Interviewer: The target is an LptE family protein from Cytophagales: MTINNFTLQTAGGPANLPLDLTERLKEYYQRYTNLKVIPSGGDLVLEGAIAGYDLVAVAPTATDQAGLNRLQITVQVRFTNNKDDTKSFEQPFSFYQDFPQNQTLSQNESRLVPKILDQIILDVFNKTAADW

The starting nanobody, numbered sequentially along its chain, is: QVQLVESVGGLVQPGDSLRLSCAASGPFFKINSTAWFRQVPGKEREFVSHINWVLVTKYADSVEGRFTISRDSAKRTVYLQMNTLAPEDTAAYYCAATLRKTESGRSLEEYDSWGQGTLVTVSS

Designer: All structures and binding effects here are predictions, not measurements.

Interviewer: What happens in the first trial, with Phe29Pro in the binder's CDR1 and Val54Ile in CDR2?

Designer: The variant ranks lower, and no reliable pose emerges. In the starting design, which remains the baseline, Phe29 lies against the target's Ser88, Phe89 and Glu90 and makes a backbone hydrogen bond to Arg78. Val54 touches target Gln9 and Gln76. Proline removes an aromatic ring and constrains the backbone, a plausible cost, though isoleucine may share the blame.

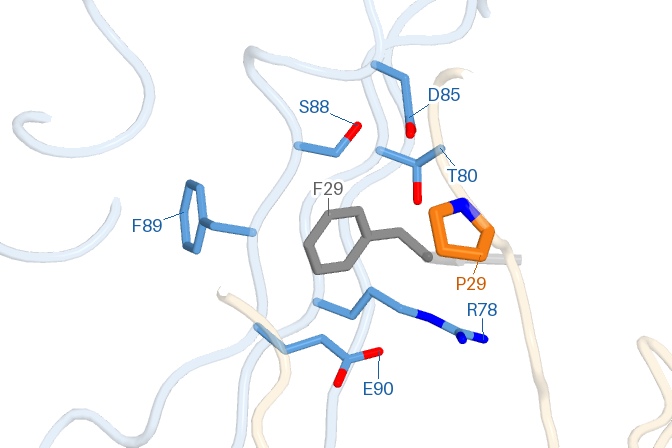
Phe29Pro is overlaid on the baseline pose near Arg78, Ser88, Phe89 and Glu90, with the old side chain gray, the new one orange and target residues blue. Here and below, any dashes link polar atoms that lie close in one sampled model; the text follows the consensus of the predictions, so the two can differ.

Interviewer: What about Trp53Glu, in CDR2?

Designer: Predicted binding is reduced. Trp53 covers the target's Glu47, Gly48, Arg78 and Glu90, whereas the glutamate variant cannot be placed confidently. Arg78 might seem a good partner for an acid, but losing the ring and bringing negative charge near two glutamates probably outweighs that.

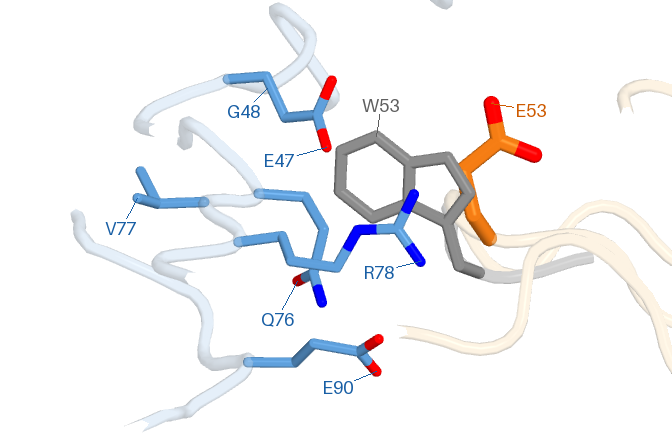
Trp53Glu is overlaid on the baseline pose beside Glu47, Gly48, Arg78 and Glu90.

Interviewer: And Phe29Met with Ile31Phe, both in CDR1?

Designer: That is a poorer predicted binder, with an uncertain pose. Both original residues hydrogen-bond through their backbones to target Arg78. Changing their side chains could shift the loop out of register, but the two effects cannot be separated.

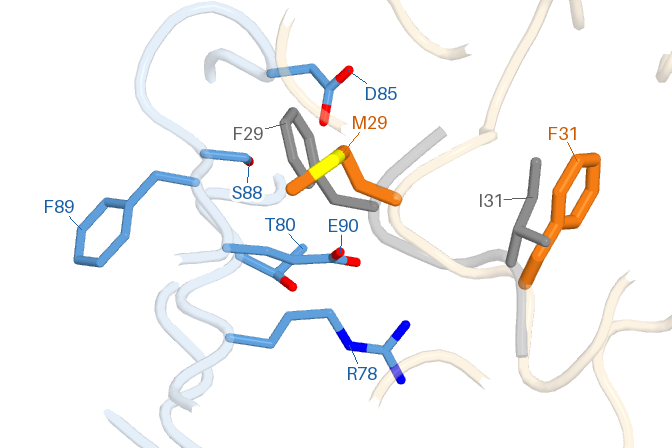
Phe29Met and Ile31Phe are shown with Arg78, Ser88, Phe89 and Glu90.

Interviewer: How does Trp53Phe fare?

Designer: It ranks higher and becomes the baseline. Phenylalanine keeps the packing against target Glu47 and Arg78 but gives up Gly48 and Glu90. Meanwhile the binder's Val54 reaches Gly48, and its Leu55 reaches target Gln76. The smaller ring seems to let its neighbors settle against the target's strands.

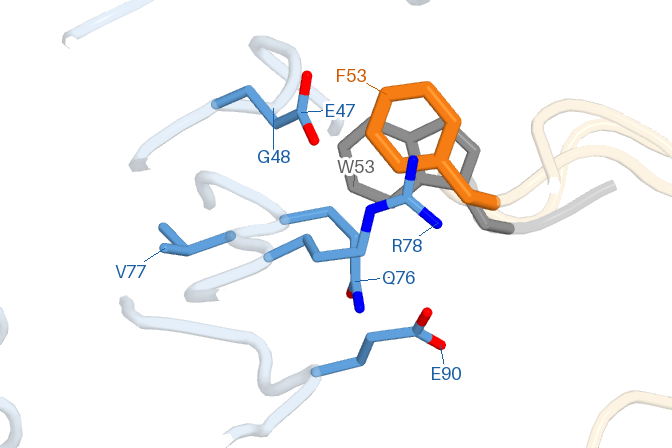
Trp53Phe is shown with Glu47, Gly48, Arg78 and Glu90.

Interviewer: What does Phe53Asp do there?

Designer: Predicted binding is sharply reduced, and the pose becomes unreliable. Aspartate has no broad face to lay against the target's Glu47 and Arg78, and Glu47 may repel it.

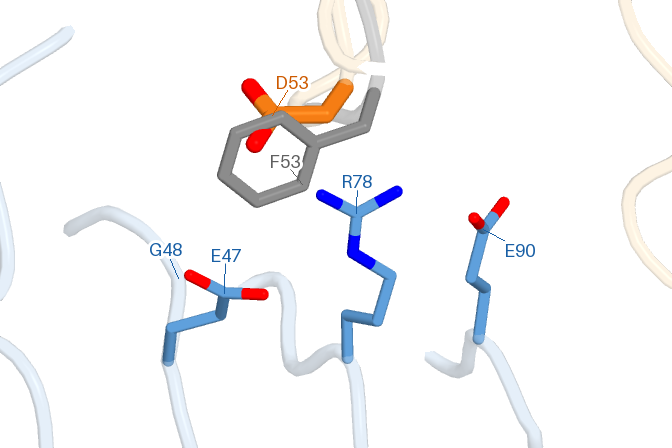
Phe53Asp is overlaid on the baseline pose near Glu47 and Arg78.

Interviewer: Next come Val56Thr in CDR2 and Arg100Ser in CDR3.

Designer: Predicted binding is essentially unchanged, so neither is kept. Valine rests on target Gln9, while the similarly shaped but more polar threonine only grazes it. Position 100 has no stable contact either way. The binder's Phe29 adds a backbone hydrogen bond to target Thr80, with no evident net benefit.

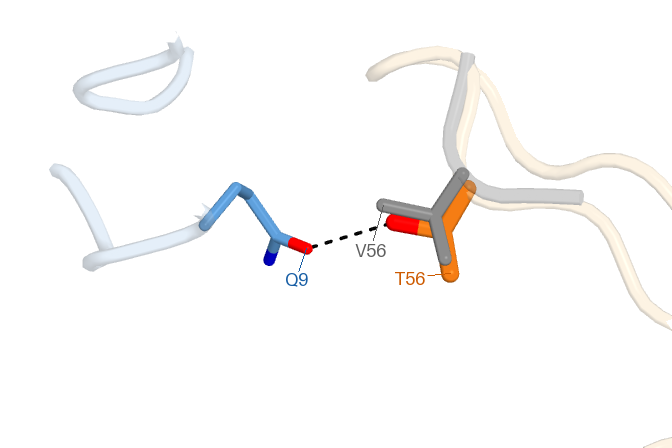
Val56Thr is shown beside Gln9.

Interviewer: What about Phe28Glu, in CDR1?

Designer: It ranks far lower and lacks a dependable pose. Phe28 only brushes the target's Arg78 and Glu90, so lost contacts hardly explain that. The ring may support the loop's shape, or the new charge may be unwelcome near Glu90.

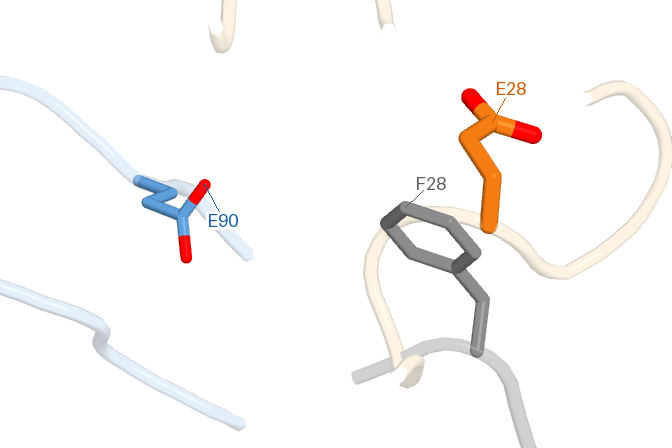
Phe28Glu is shown near Glu90.

Interviewer: Suppose Phe53Trp is combined with Thr102Val in CDR3?

Designer: The result is a poorer predicted binder. Tryptophan regains target Gly48 and Glu90, and the binder's Ser73 hydrogen-bonds to Glu90 again, but its Val54 loses Gly48. Position 102 stays out of steady contact. This mirrors the earlier comparison of the two rings and suggests that a residue can touch more of the target while hindering a neighbor.

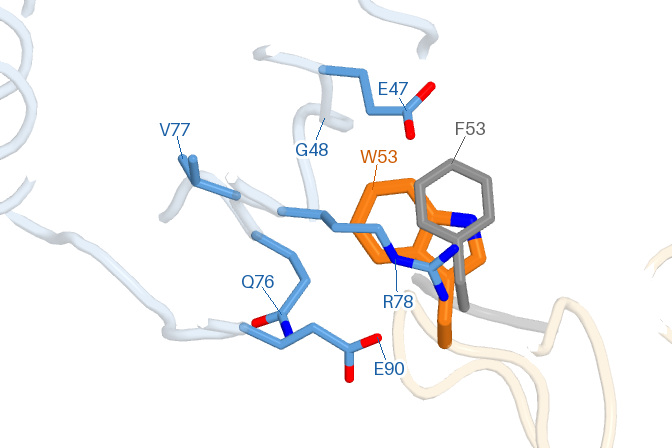
Phe53Trp is shown with Glu47, Gly48, Arg78 and Glu90.

Interviewer: And Phe53Asn?

Designer: It ranks much lower. The ring's packing on target Glu47 and Arg78 gives way to an uncertain pose. Asparagine is neutral, so charge repulsion cannot be the whole story here; the nonpolar surface itself appears to matter.

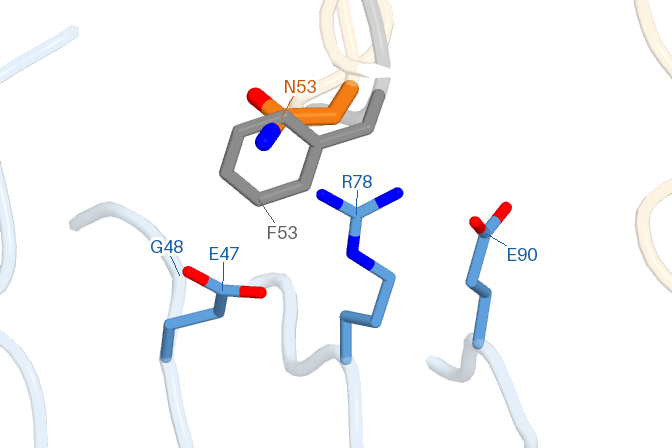
Phe53Asn is overlaid on the baseline pose near Glu47 and Arg78.

Interviewer: How about Phe53Tyr with Val54Ile?

Designer: Predicted binding is greatly reduced, with no trustworthy placement. In the baseline, Phe53 meets target Glu47 and Arg78, and Val54 nestles among Gln9, Gly48, Ala49 and Gln76. Each replacement adds just one heavy atom, which hints at a tight fit, though either could be responsible.

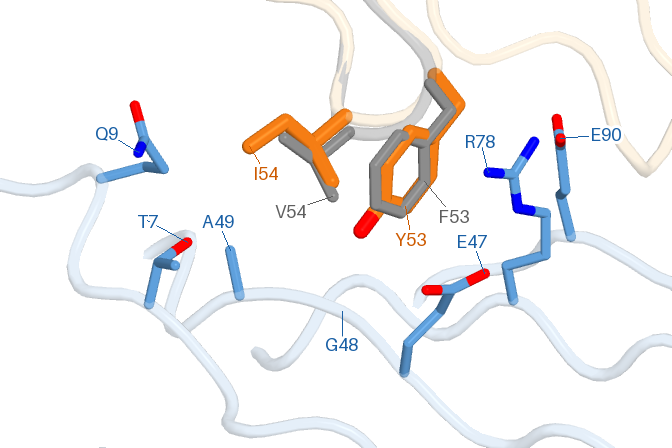
Phe53Tyr and Val54Ile are shown with Gln9, Glu47, Gly48, Ala49 and Arg78.

Interviewer: What happens with Phe28Arg and Phe53Arg together?

Designer: They make a far poorer predicted binder that finds no convincing pose. Both rings lie near target Arg78, Phe28 loosely and Phe53 closely, so two new positive charges might be repelled. This trial cannot apportion the damage.

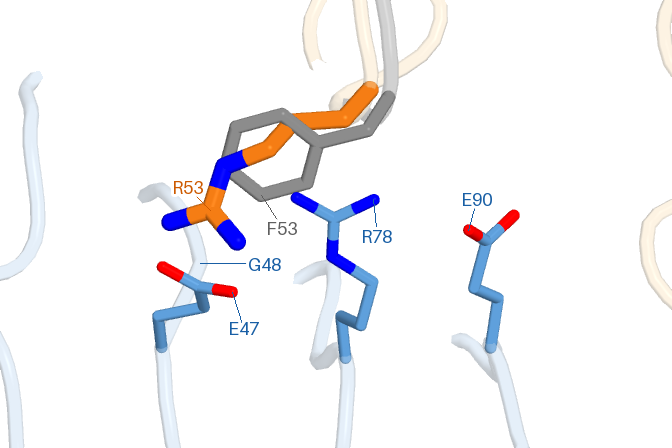
Phe53Arg is overlaid on the baseline pose near Glu47, Arg78 and Glu90.

Interviewer: And Phe53Arg alone?

Designer: It also ranks far lower, again without a reliable pose, so this replacement is enough by itself. Arginine could in principle pair with target Glu47, but a flexible cation beside Arg78 seems a poor substitute for the ring.

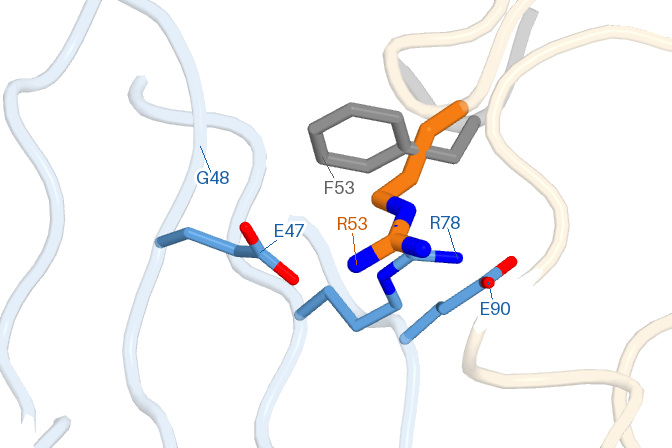
Phe53Arg alone is overlaid on the baseline pose beside Glu47 and Arg78.

Interviewer: What about Phe53Leu with Val54Ile?

Designer: Predicted binding drops steeply, and the contacts of both positions along the target's Glu47 to Ala49 become uncertain. Leucine is hydrophobic but lacks a flat face, and isoleucine may crowd the space over Gly48 and Ala49. Every variant carrying Val54Ile has ranked lower, but each had another replacement too.

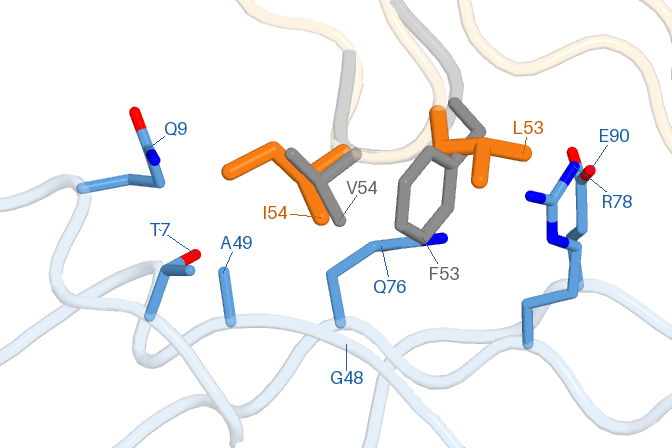
Phe53Leu and Val54Ile are overlaid on the baseline pose near Gly48, Ala49, Gln76 and Arg78.

Interviewer: And Phe29Met with Phe53Val?

Designer: This pair ranks far lower, with no dependable pose. Baseline Phe29 spreads across the target's Arg78, Asp85, Ser88, Phe89 and Glu90, and Phe53 also leans on Arg78. Flexible methionine and short valine probably cannot reproduce that packing, although neither is isolated.

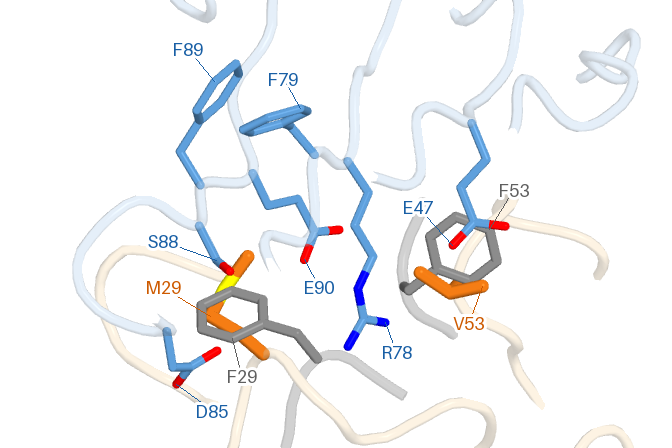
Phe29Met and Phe53Val are shown with Glu47, Arg78, Asp85, Ser88, Phe89 and Glu90.

Interviewer: What comes of Leu55Tyr in CDR2 with Thr102Val?

Designer: Predicted binding is improved, and both enter the baseline. Leucine touched only target Gln76. Tyrosine keeps that contact and extends to Glu90, packing against it and forming a hydrogen bond, as suits a ring tipped with a hydroxyl. The binder's Val54 loses target Gln9. Since Val102 makes no steady contact, tyrosine is the likelier source of the gain, but that is an inference.

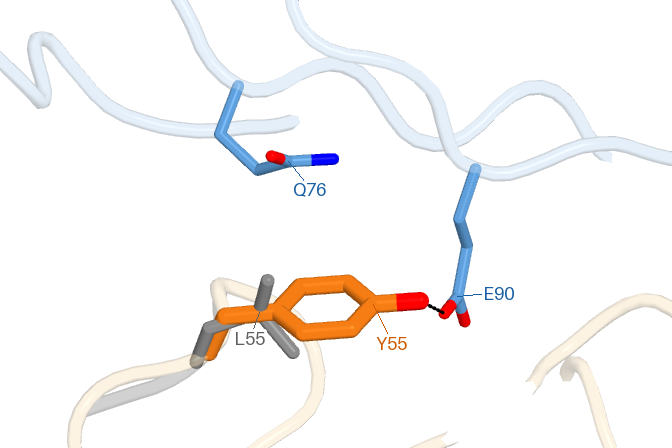
Leu55Tyr is shown with Gln76 and Glu90.

Interviewer: How do Phe28Trp and Ile31Tyr fare?

Designer: They give a much poorer predicted binder, and the pose is no longer credible. Phe28 sat at the edge of the interface, while Ile31 made a backbone hydrogen bond to target Arg78. Two larger side chains may distort CDR1, though their separate effects are unknown.

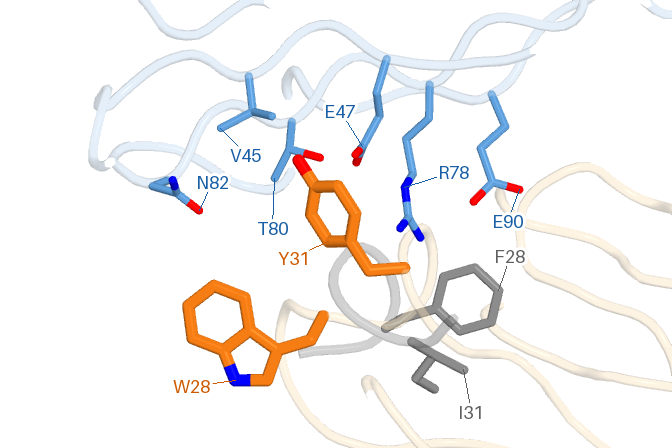
Phe28Trp and Ile31Tyr are overlaid on the baseline pose near Glu47, Arg78, Thr80 and Glu90.

Interviewer: What about Glu103Gly and Glu110Asp, in CDR3?

Designer: The variant ranks higher, and both are carried forward. Neither position touches the target consistently before or after, so contacts do not explain the gain. Altered loop flexibility or one less negative charge might contribute.

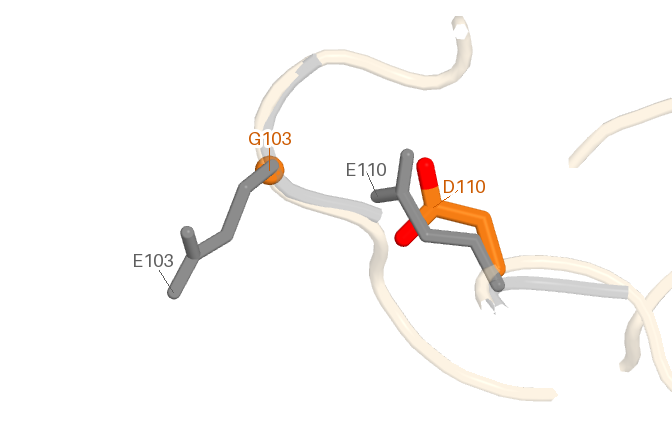
Glu103Gly and Glu110Asp are shown, with no target residue close enough to draw.

Interviewer: Which design is best overall?

Designer: That one, which carries Trp53Phe, Leu55Tyr, Thr102Val, Glu103Gly and Glu110Asp. It ranks far higher than the start and has a confidently predicted interface. Its sequence is: QVQLVESVGGLVQPGDSLRLSCAASGPFFKINSTAWFRQVPGKEREFVSHINFVYVTKYADSVEGRFTISRDSAKRTVYLQMNTLAPEDTAAYYCAATLRKVGSGRSLEDYDSWGQGTLVTVSS

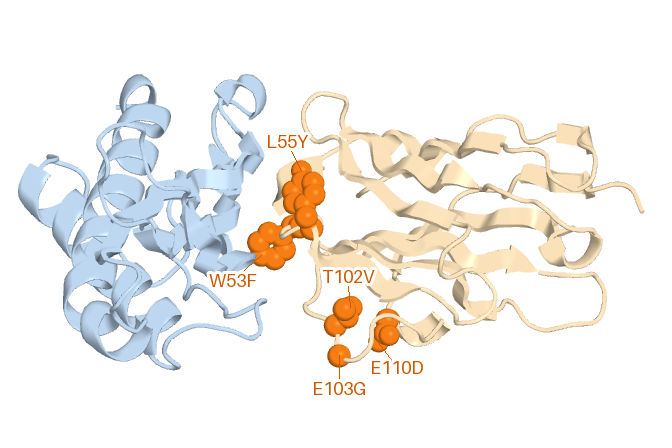
The final complex shows the target in pale blue, the binder in pale orange and the side chains differing from the start as orange spheres.

Interviewer: What does this target want from a binder?

Designer: The predictions favor packing by CDR1 and CDR2 around the target's Arg78 and Glu90. In CDR1, that means keeping the broad Phe29 ring and the backbone hydrogen bonds from positions 29 and 31 to Arg78. In CDR2, they favor phenylalanine at 53 against target Glu47 and Arg78, a compact valine at 54 over Gly48 and Ala49, and tyrosine at 55 spanning Gln76 and Glu90. Val56 rests on target Gln9 but appears less demanding.

The framework contributes too. The binder's Arg71 forms a salt bridge with target Glu90 despite lying near Arg78, and its Arg76 forms another with Asp85, though neither was varied. CDR3 can affect the ranking without steady contact.

The predictions argue against charged or small polar residues at binder position 53, and against the bulkier tryptophan there. They also disfavor an acid at 28 and, less certainly because the replacements came in pairs, removing the Phe29 ring or enlarging positions 28, 31 and 54.